# Ranking variants of a minibinder against a 3'-5' exonuclease

The target was a 3'-5' exonuclease from Rhodospirillales.

Target sequence: MKRSGAGIPETPIPRPDEVGAVSAIAIDFETASTSRASACAVGLAWVANDRVVHTAHRLIRPPELRFDPFAISIHGIRPEMVVDKPEFPEIWREIAPHLGGALLLAHNAAFDMSVLRAILEVYGLPRPTVRSLCTVKVARHVWPALPHHRLPDVAGHLGIRLHHHNAASDAGACAEIALSAARARALPGVTALPEHLGIVPGWL

Starting binder sequence: MEVTYKGDTARMERRLARHGLTLEGVAAQFAKMVERFVEPGQEATASVIDKPNAVSFDATIVDENDNMVFEKEILLPGEAD

Predicted starting complex, target first:
Amino acid sequence: MKRSGAGIPETPIPRPDEVGAVSAIAIDFETASTSRASACAVGLAWVANDRVVHTAHRLIRPPELRFDPFAISIHGIRPEMVVDKPEFPEIWREIAPHLGGALLLAHNAAFDMSVLRAILEVYGLPRPTVRSLCTVKVARHVWPALPHHRLPDVAGHLGIRLHHHNAASDAGACAEIALSAARARALPGVTALPEHLGIVPGWL
Amino acid sequence: MEVTYKGDTARMERRLARHGLTLEGVAAQFAKMVERFVEPGQEATASVIDKPNAVSFDATIVDENDNMVFEKEILLPGEAD
């Protein structure tokens, strides 16, 4: 099977008043090259109360239209697919208003936070004060008996449907993993996970 | 960083060639990608693995307390042999 997230239609990022009170947002980037700033797609999933309430998928024109063949083989996104897409500052204006008070979730958060920091720096955009939680770490604490805690492994264990290397699907799965972990530990929501599990959240 | 090859490297080369790739080339790119996300005090392990229906690119990163903070697998499908 070949297909990555390249054929998935874009979906809009909602205004904050369209999603209500949000406790966490999962984020997933695809990159064009080994440059940390080369984001060419972003997926988002909004967590309110006890469920994912919205997902979004956007293609991004990276700062340079240089795509490594290996990256293309992974996610299927080619330069011609993003040449007419917005650059990151336009996408970020839609994302940033959601981040006040919300916890950022990512599966391998070191990766996505490094990408985000780098692209914000490239465009001279201010870095908001936002905490992050890695769902690899969460899954290792909650399901330590699993032999692996990669996104497909944990999603498969939990029965979460996944179209891997699809940024929206990956962000959704990340959010569902956090929700499942909170339920497994009888917690009121995902924001209680760091303290309960003894995980120090990261900063953006 | 070093990348470990596991399994039949000739088969991996053939499978990668169908995508216009070479084993040495993709291993180098994968290593660069992983290394850029390694923070001070962290250690990374990367492998390219021959699987029955795929070439697998596997990476883990652990922190100074040996806690895994990153675990990722990338699959490039190949023919079953």
């Amino acid at each position: 099977m070949k297909r990555s997230g390249a054929g998935i239609p874009e979906t809009p990022i909602p205004r904050p008043d369209e999603v209500g009170a949000v406790s966490a947002i999962a984020i997933d980037f695809e990159t064009a090259s080994t440059s940390r700033a080369s984001a060419c797609a972003v997926g988002l999933a909004w967590v309110a109360n006890d469920r994912v309430v919205h997902t979004a998928h956007r293609l991004i024109r990276p700062p340079e239209l240089r795509f490594d063949p290996f990256a293309i083989s992974i996610h299927g996104i080619r330069p011609e697919m993003v040449v007419d897409k917005p650059e990151f500052p336009e996408i970020w204006r839609e994302i940033a208003p959601h981040l006040g008070g919300a916890l950022l979730l990512a599966h391998n958060a070191a990766f996505d936070m490094s990408v985000l920091r780098a692209i914000l720096e490239v465009y001279g955009l201010p870095r908001p004060t936002v905490r992050s939680l890695c769902t690899v770490k969460v899954a290792r604490h909650v399901w330590p008996a699993l032999p692996h805690h990669r996104l497909p492994d944990v999603a498969g264990h939990l029965g979460i449907r996944l179209h891997h290397h699809n940024a929206a699907s990956d962000a959704g799965a990340c959010a569902e993993i956090a929700l499942s972990a909170a339920r497994a530990r009888a917690l009121p929501g995902v924001t209680a996970l760091p303290e309960h599990l003894g995980i120090v959240p990261g900063w953006l | 960083m070093e990348v470990t090859y596991k399994g039949d490297t000739a088969r991996m080369e053939r499978r990668l060639a169908r995508h216009g790739l070479t084993l040495e080339g993709v291993a180098a790119q994968f290593a660069k990608m992983v290394e850029r996300f390694v923070e001070p005090g962290q250690e990374a392990t990367a492998s390219v693995i021959d699987k029955p229906n795929a070439v697998s690119f596997d990476a883990t990163i652990v922190d100074e307390n040996d806690n895994m903070v990153f675990e990722k697998e990338i699959l490039l499908p190949g023919e079953a042999d």

All structures and binding effects described here were predicted by computer, and none was measured.

1. M33G/E71Q was predicted to bind far worse than the starting design, which remained the parent. Binder M33 had only grazed target T34, whereas binder E71, on strand 4, had hydrogen-bonded with target N108, H148 and H149 and rested against R150. The variant could not be placed reliably on the target. Removing a negative charge beside an arginine may have hurt, as may putting a flexible glycine in helix 2, but the two effects could not be separated.

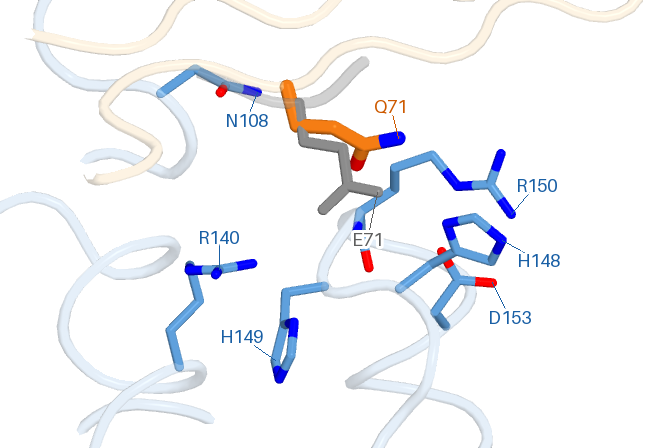
E71Q, with the variant overlaid on the parent's pose, showing the old side chain in gray, the new one in orange and target N108, R140, H148, H149, R150 and D153 in blue. Dashes in these pictures mark polar contacts in a single prediction; the text goes by what most predictions agree on, which may be fewer bonds.

2. Q29S left predicted affinity about the same and was not kept. The glutamine, on binder helix 2, had lain against target D68 and F70, while the shorter serine only brushed target T34 and F70. The glutamine's contacts apparently contributed little in this parent.

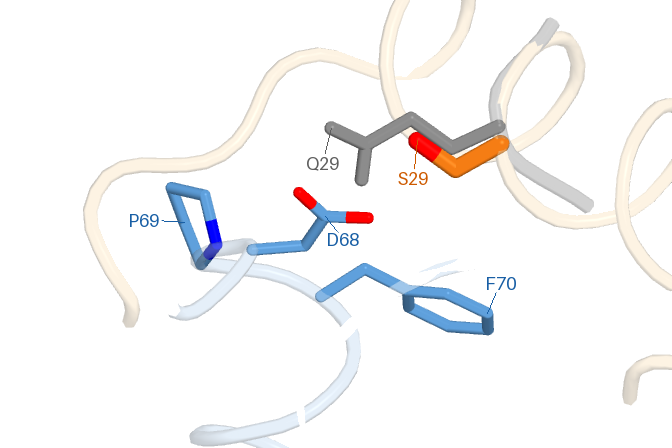
Q29S beside target D68, P69 and F70.

3. With F57M, predicted affinity fell, and the parent stayed. Binder F57, on strand 3, had packed against F70 in a target helix, and the methionine variant had no dependable pose. Methionine is also hydrophobic, but its flexible chain may be a poorer partner for a phenyl ring than another flat aromatic.

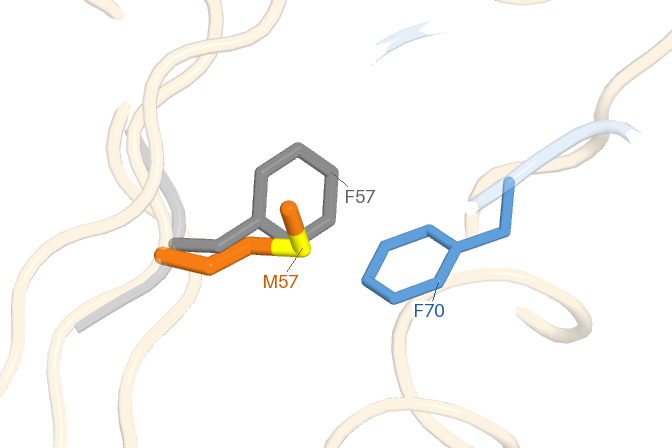
F57M beside target F70.

4. The predicted effect of E71Y was strongly negative, and the mutation was dropped. No trustworthy pose emerged to show what became of the glutamate's contacts with the target's H148 to R150 loop. Tyrosine can form hydrogen bonds, but it is bulky and neutral, and this site plausibly prefers a compact acid.

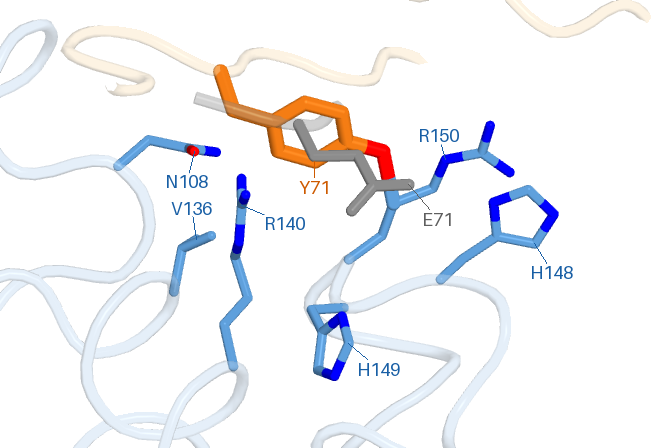
E71Y among target N108, V136, R140, H148, H149 and R150.

5. V26S/R36N raised predicted affinity sharply and became the new parent. On binder helix 2, S26 touched target F70 as the valine had. Binder N36 kept the arginine's hydrogen bond to the target T34 backbone and added packing and a backbone hydrogen bond with target R36. Elsewhere, binder Q29 bonded to the target F70 backbone, binder I74 reached that same residue, and binder E71 formed a salt bridge with target R150. Removing a positive charge near target R36 may have eased repulsion, although neither mutation was tested alone.

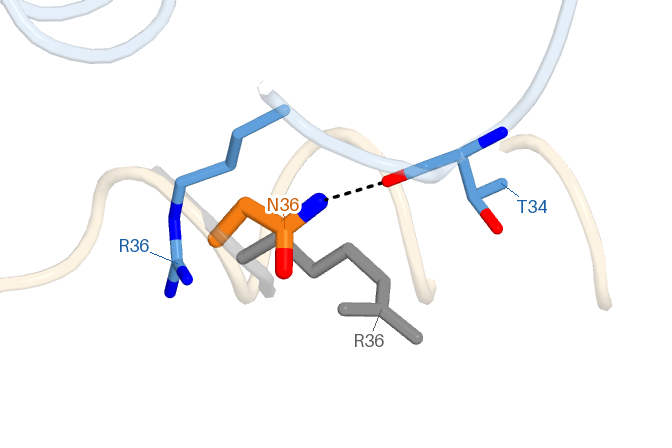
R36N beside target T34 and R36.

6. Predicted affinity was much lower with D58K, which was discarded. Binder D58, on strand 3, had formed a salt bridge with target R150, and the lysine variant could not be positioned with confidence. Reversing the charge probably turned an attraction into a repulsion.

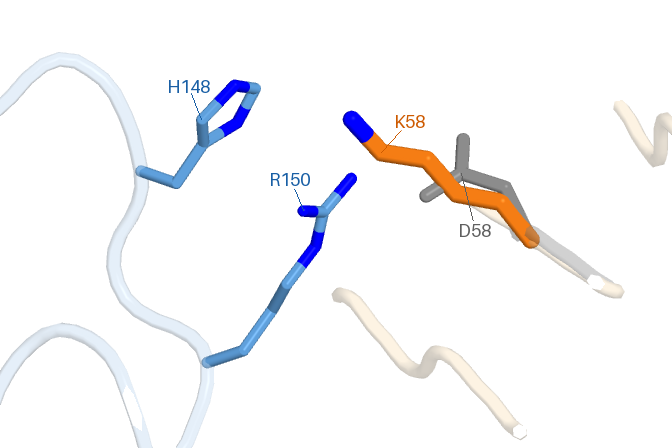
D58K near target H148 and R150, with the variant overlaid on the parent's pose.

7. F30W/L76A caused a large decrease in predicted affinity and was not carried forward. Binder W30, on helix 2, still met target F70, but A76, on strand 4, lost the leucine's hold on target F70 and S73. The binder shifted, picking up contacts with target S73, K137 and R140 while helix 2 gave up several of its own. A cavity left by the leucine, crowding by the tryptophan, or both could have been responsible.

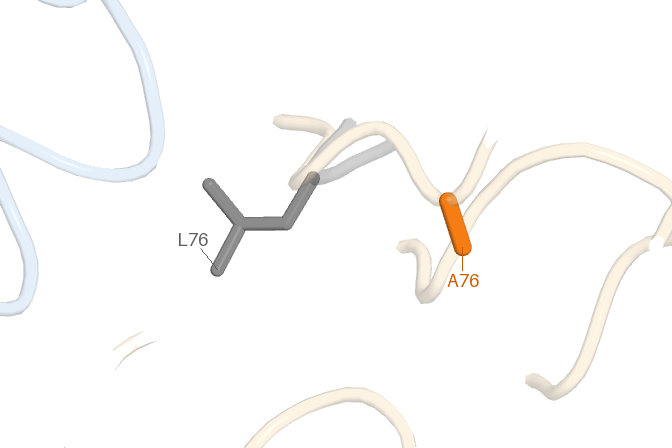
L76A, with the parent overlaid on the new pose and no target residue close enough to draw.

8. E73L was predicted to bind worse, so the parent was retained. Binder E73, on strand 4, had made a salt bridge with target R150. Leucine still touched that arginine and also reached target P152, but it could not pair with the charge, and binder E71 lost its salt bridge too. New contacts elsewhere with target S73 and H165 apparently did not compensate.

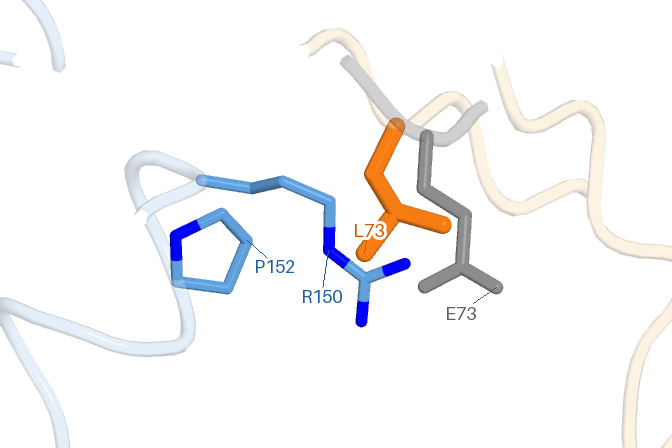
E73L beside target R150 and P152.

9. For E73L/L76Y, predicted affinity fell steeply, and the pair was set aside. In a shifted pose, binder L73 lay against target H164 instead of R150, and binder Y76 found no stable partner. Binder D66 gained a salt bridge with target K137, but contacts with target R36, F70 and R140 were lost. The drop exceeded that of E73L alone, suggesting that the larger, more polar tyrosine was a poor substitute for leucine at binder position 76.

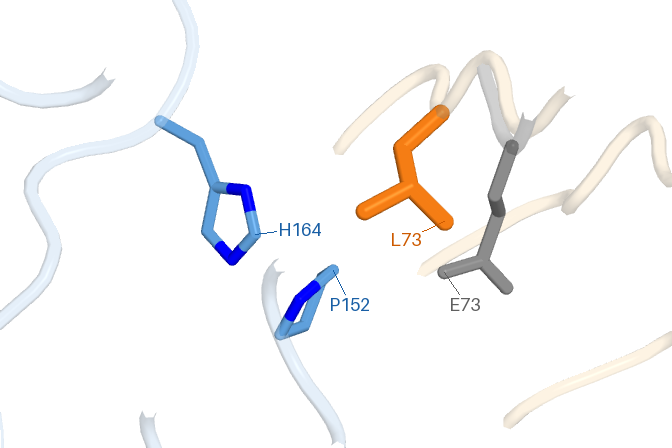
E73L near target P152 and H164, with the parent overlaid on the new pose.

10. M68V made no appreciable difference to predicted affinity, and the methionine stayed. Either side chain at this binder loop position rested against target R140. Binder E71 switched its salt bridge from target R150 to R140, and binder N36 lost its backbone hydrogen bond with target R36, with little apparent net effect.

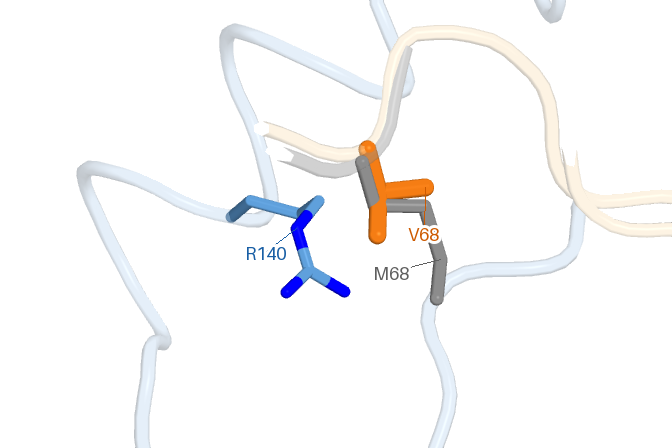
M68V beside target R140.

11. The predicted effect of K32R was roughly neutral, and it was not adopted. From binder helix 2, arginine leaned on target T34 as lysine had, although binder I74 slipped away from target F70. Both side chains are long and positive, which may explain why either served.

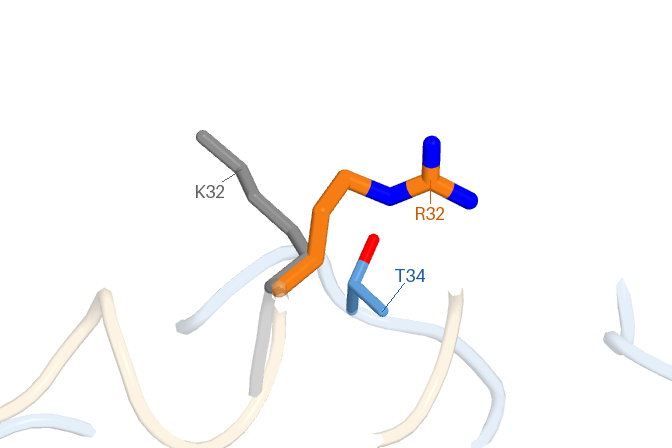
K32R beside target T34.

12. E71D was predicted to bind about as well as the parent and did not replace it. Aspartate kept the backbone-mediated hydrogen bonds with target N108 and H149 and the salt bridge with R150. It no longer reached target H148, and binder I74 lost touch with target F70. Set beside the glutamine and tyrosine variants, this suggested that negative charge mattered more here than the full reach of glutamate.

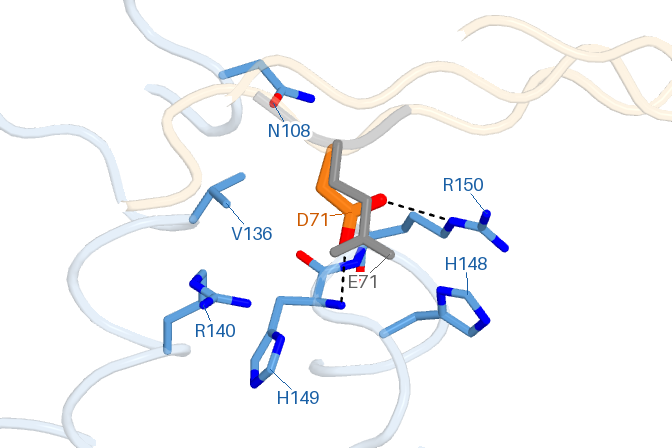
E71D among target N108, V136, R140, H148, H149 and R150.

13. With L76K, predicted affinity decreased greatly, so the leucine was kept. Lysine hydrogen-bonded to the target S73 backbone but gave up the leucine's packing against target F70 and S73, and binder Q29 lost its bond to the target F70 backbone. A polar contact seemed a poor trade for hydrophobic cover on this helix, in line with the other variants that lacked binder L76.

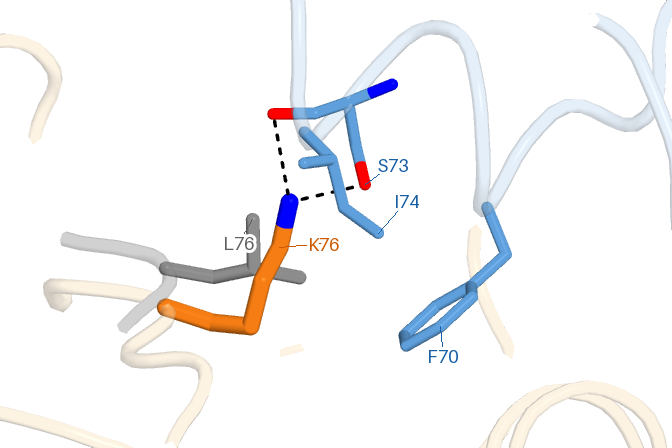
L76K beside target F70, S73 and I74.

14. Q29S, now made in the V26S/R36N parent, increased predicted affinity and was carried forward. Serine gave up the glutamine's hydrogen bond to the target F70 backbone, stayed in contact with that residue and hydrogen-bonded to target D68. Binder M33 also settled against target T34. The same mutation had been neutral in the starting design, so the intervening changes on helix 2 may have positioned the short hydroxyl side chain to reach the aspartate.

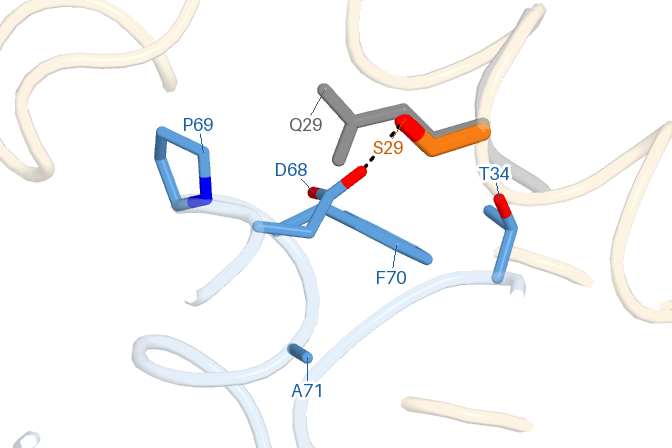
Q29S among target T34, D68, P69, F70 and A71.

15. Predicted affinity was higher with F37A, and the mutation was kept. On binder helix 2, the phenylalanine had touched target A110, F111 and S114, and alanine retained the contacts with A110 and F111. Binder N36 moved its backbone hydrogen bond from target R36 to S114, binder M33 moved from target T34 to I74, and binder E39 reached target A110. The smaller side chain may have let the helix seat more snugly.

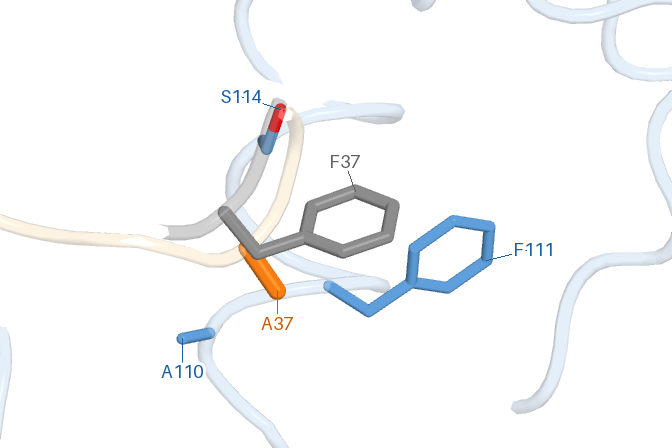
F37A beside target A110, F111 and S114.

The best design overall carried V26S/Q29S/R36N/F37A. It was predicted to bind far better than the starting design, and its interface was modelled with confidence.

Final binder sequence: MEVTYKGDTARMERRLARHGLTLEGSAASFAKMVENAVEPGQEATASVIDKPNAVSFDATIVDENDNMVFEKEILLPGEAD

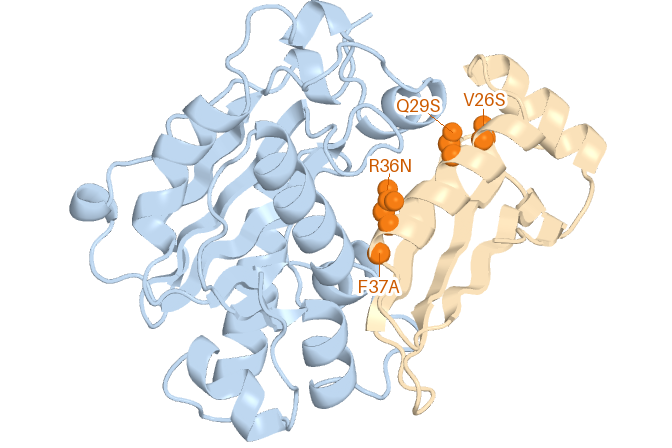
The whole final complex, with the target in pale blue, the binder in pale orange and the side chains that differ from the start as orange spheres.

Against this target, the predictions favored hydrophobic cover for the helix bearing F70, S73 and I74. Binder L21, F30, M33, F57, I74 and L76 supplied it in the final design. Phenylalanine was preferred to methionine at binder position 57, and every variant that replaced L76 was predicted to bind far worse, although only lysine was tested alone.

They also favored acidic side chains around target R150, provided by binder D58, E71 and E73. Either glutamate or aspartate served at position 71, which also hydrogen-bonded with target N108 and H149. Along binder helix 2, smaller residues were preferred: S26 and N36 as a pair, S29 facing target D68 once that pair was present, and A37 against target A110 and F111. Binder positions 32 and 68 tolerated the conservative swaps tried.

On these predictions, a binder should avoid neutral or positive replacements for the acids facing target R150, a charged side chain at its own position 76, the loss of the ring at 57 and a bulky ring at 37.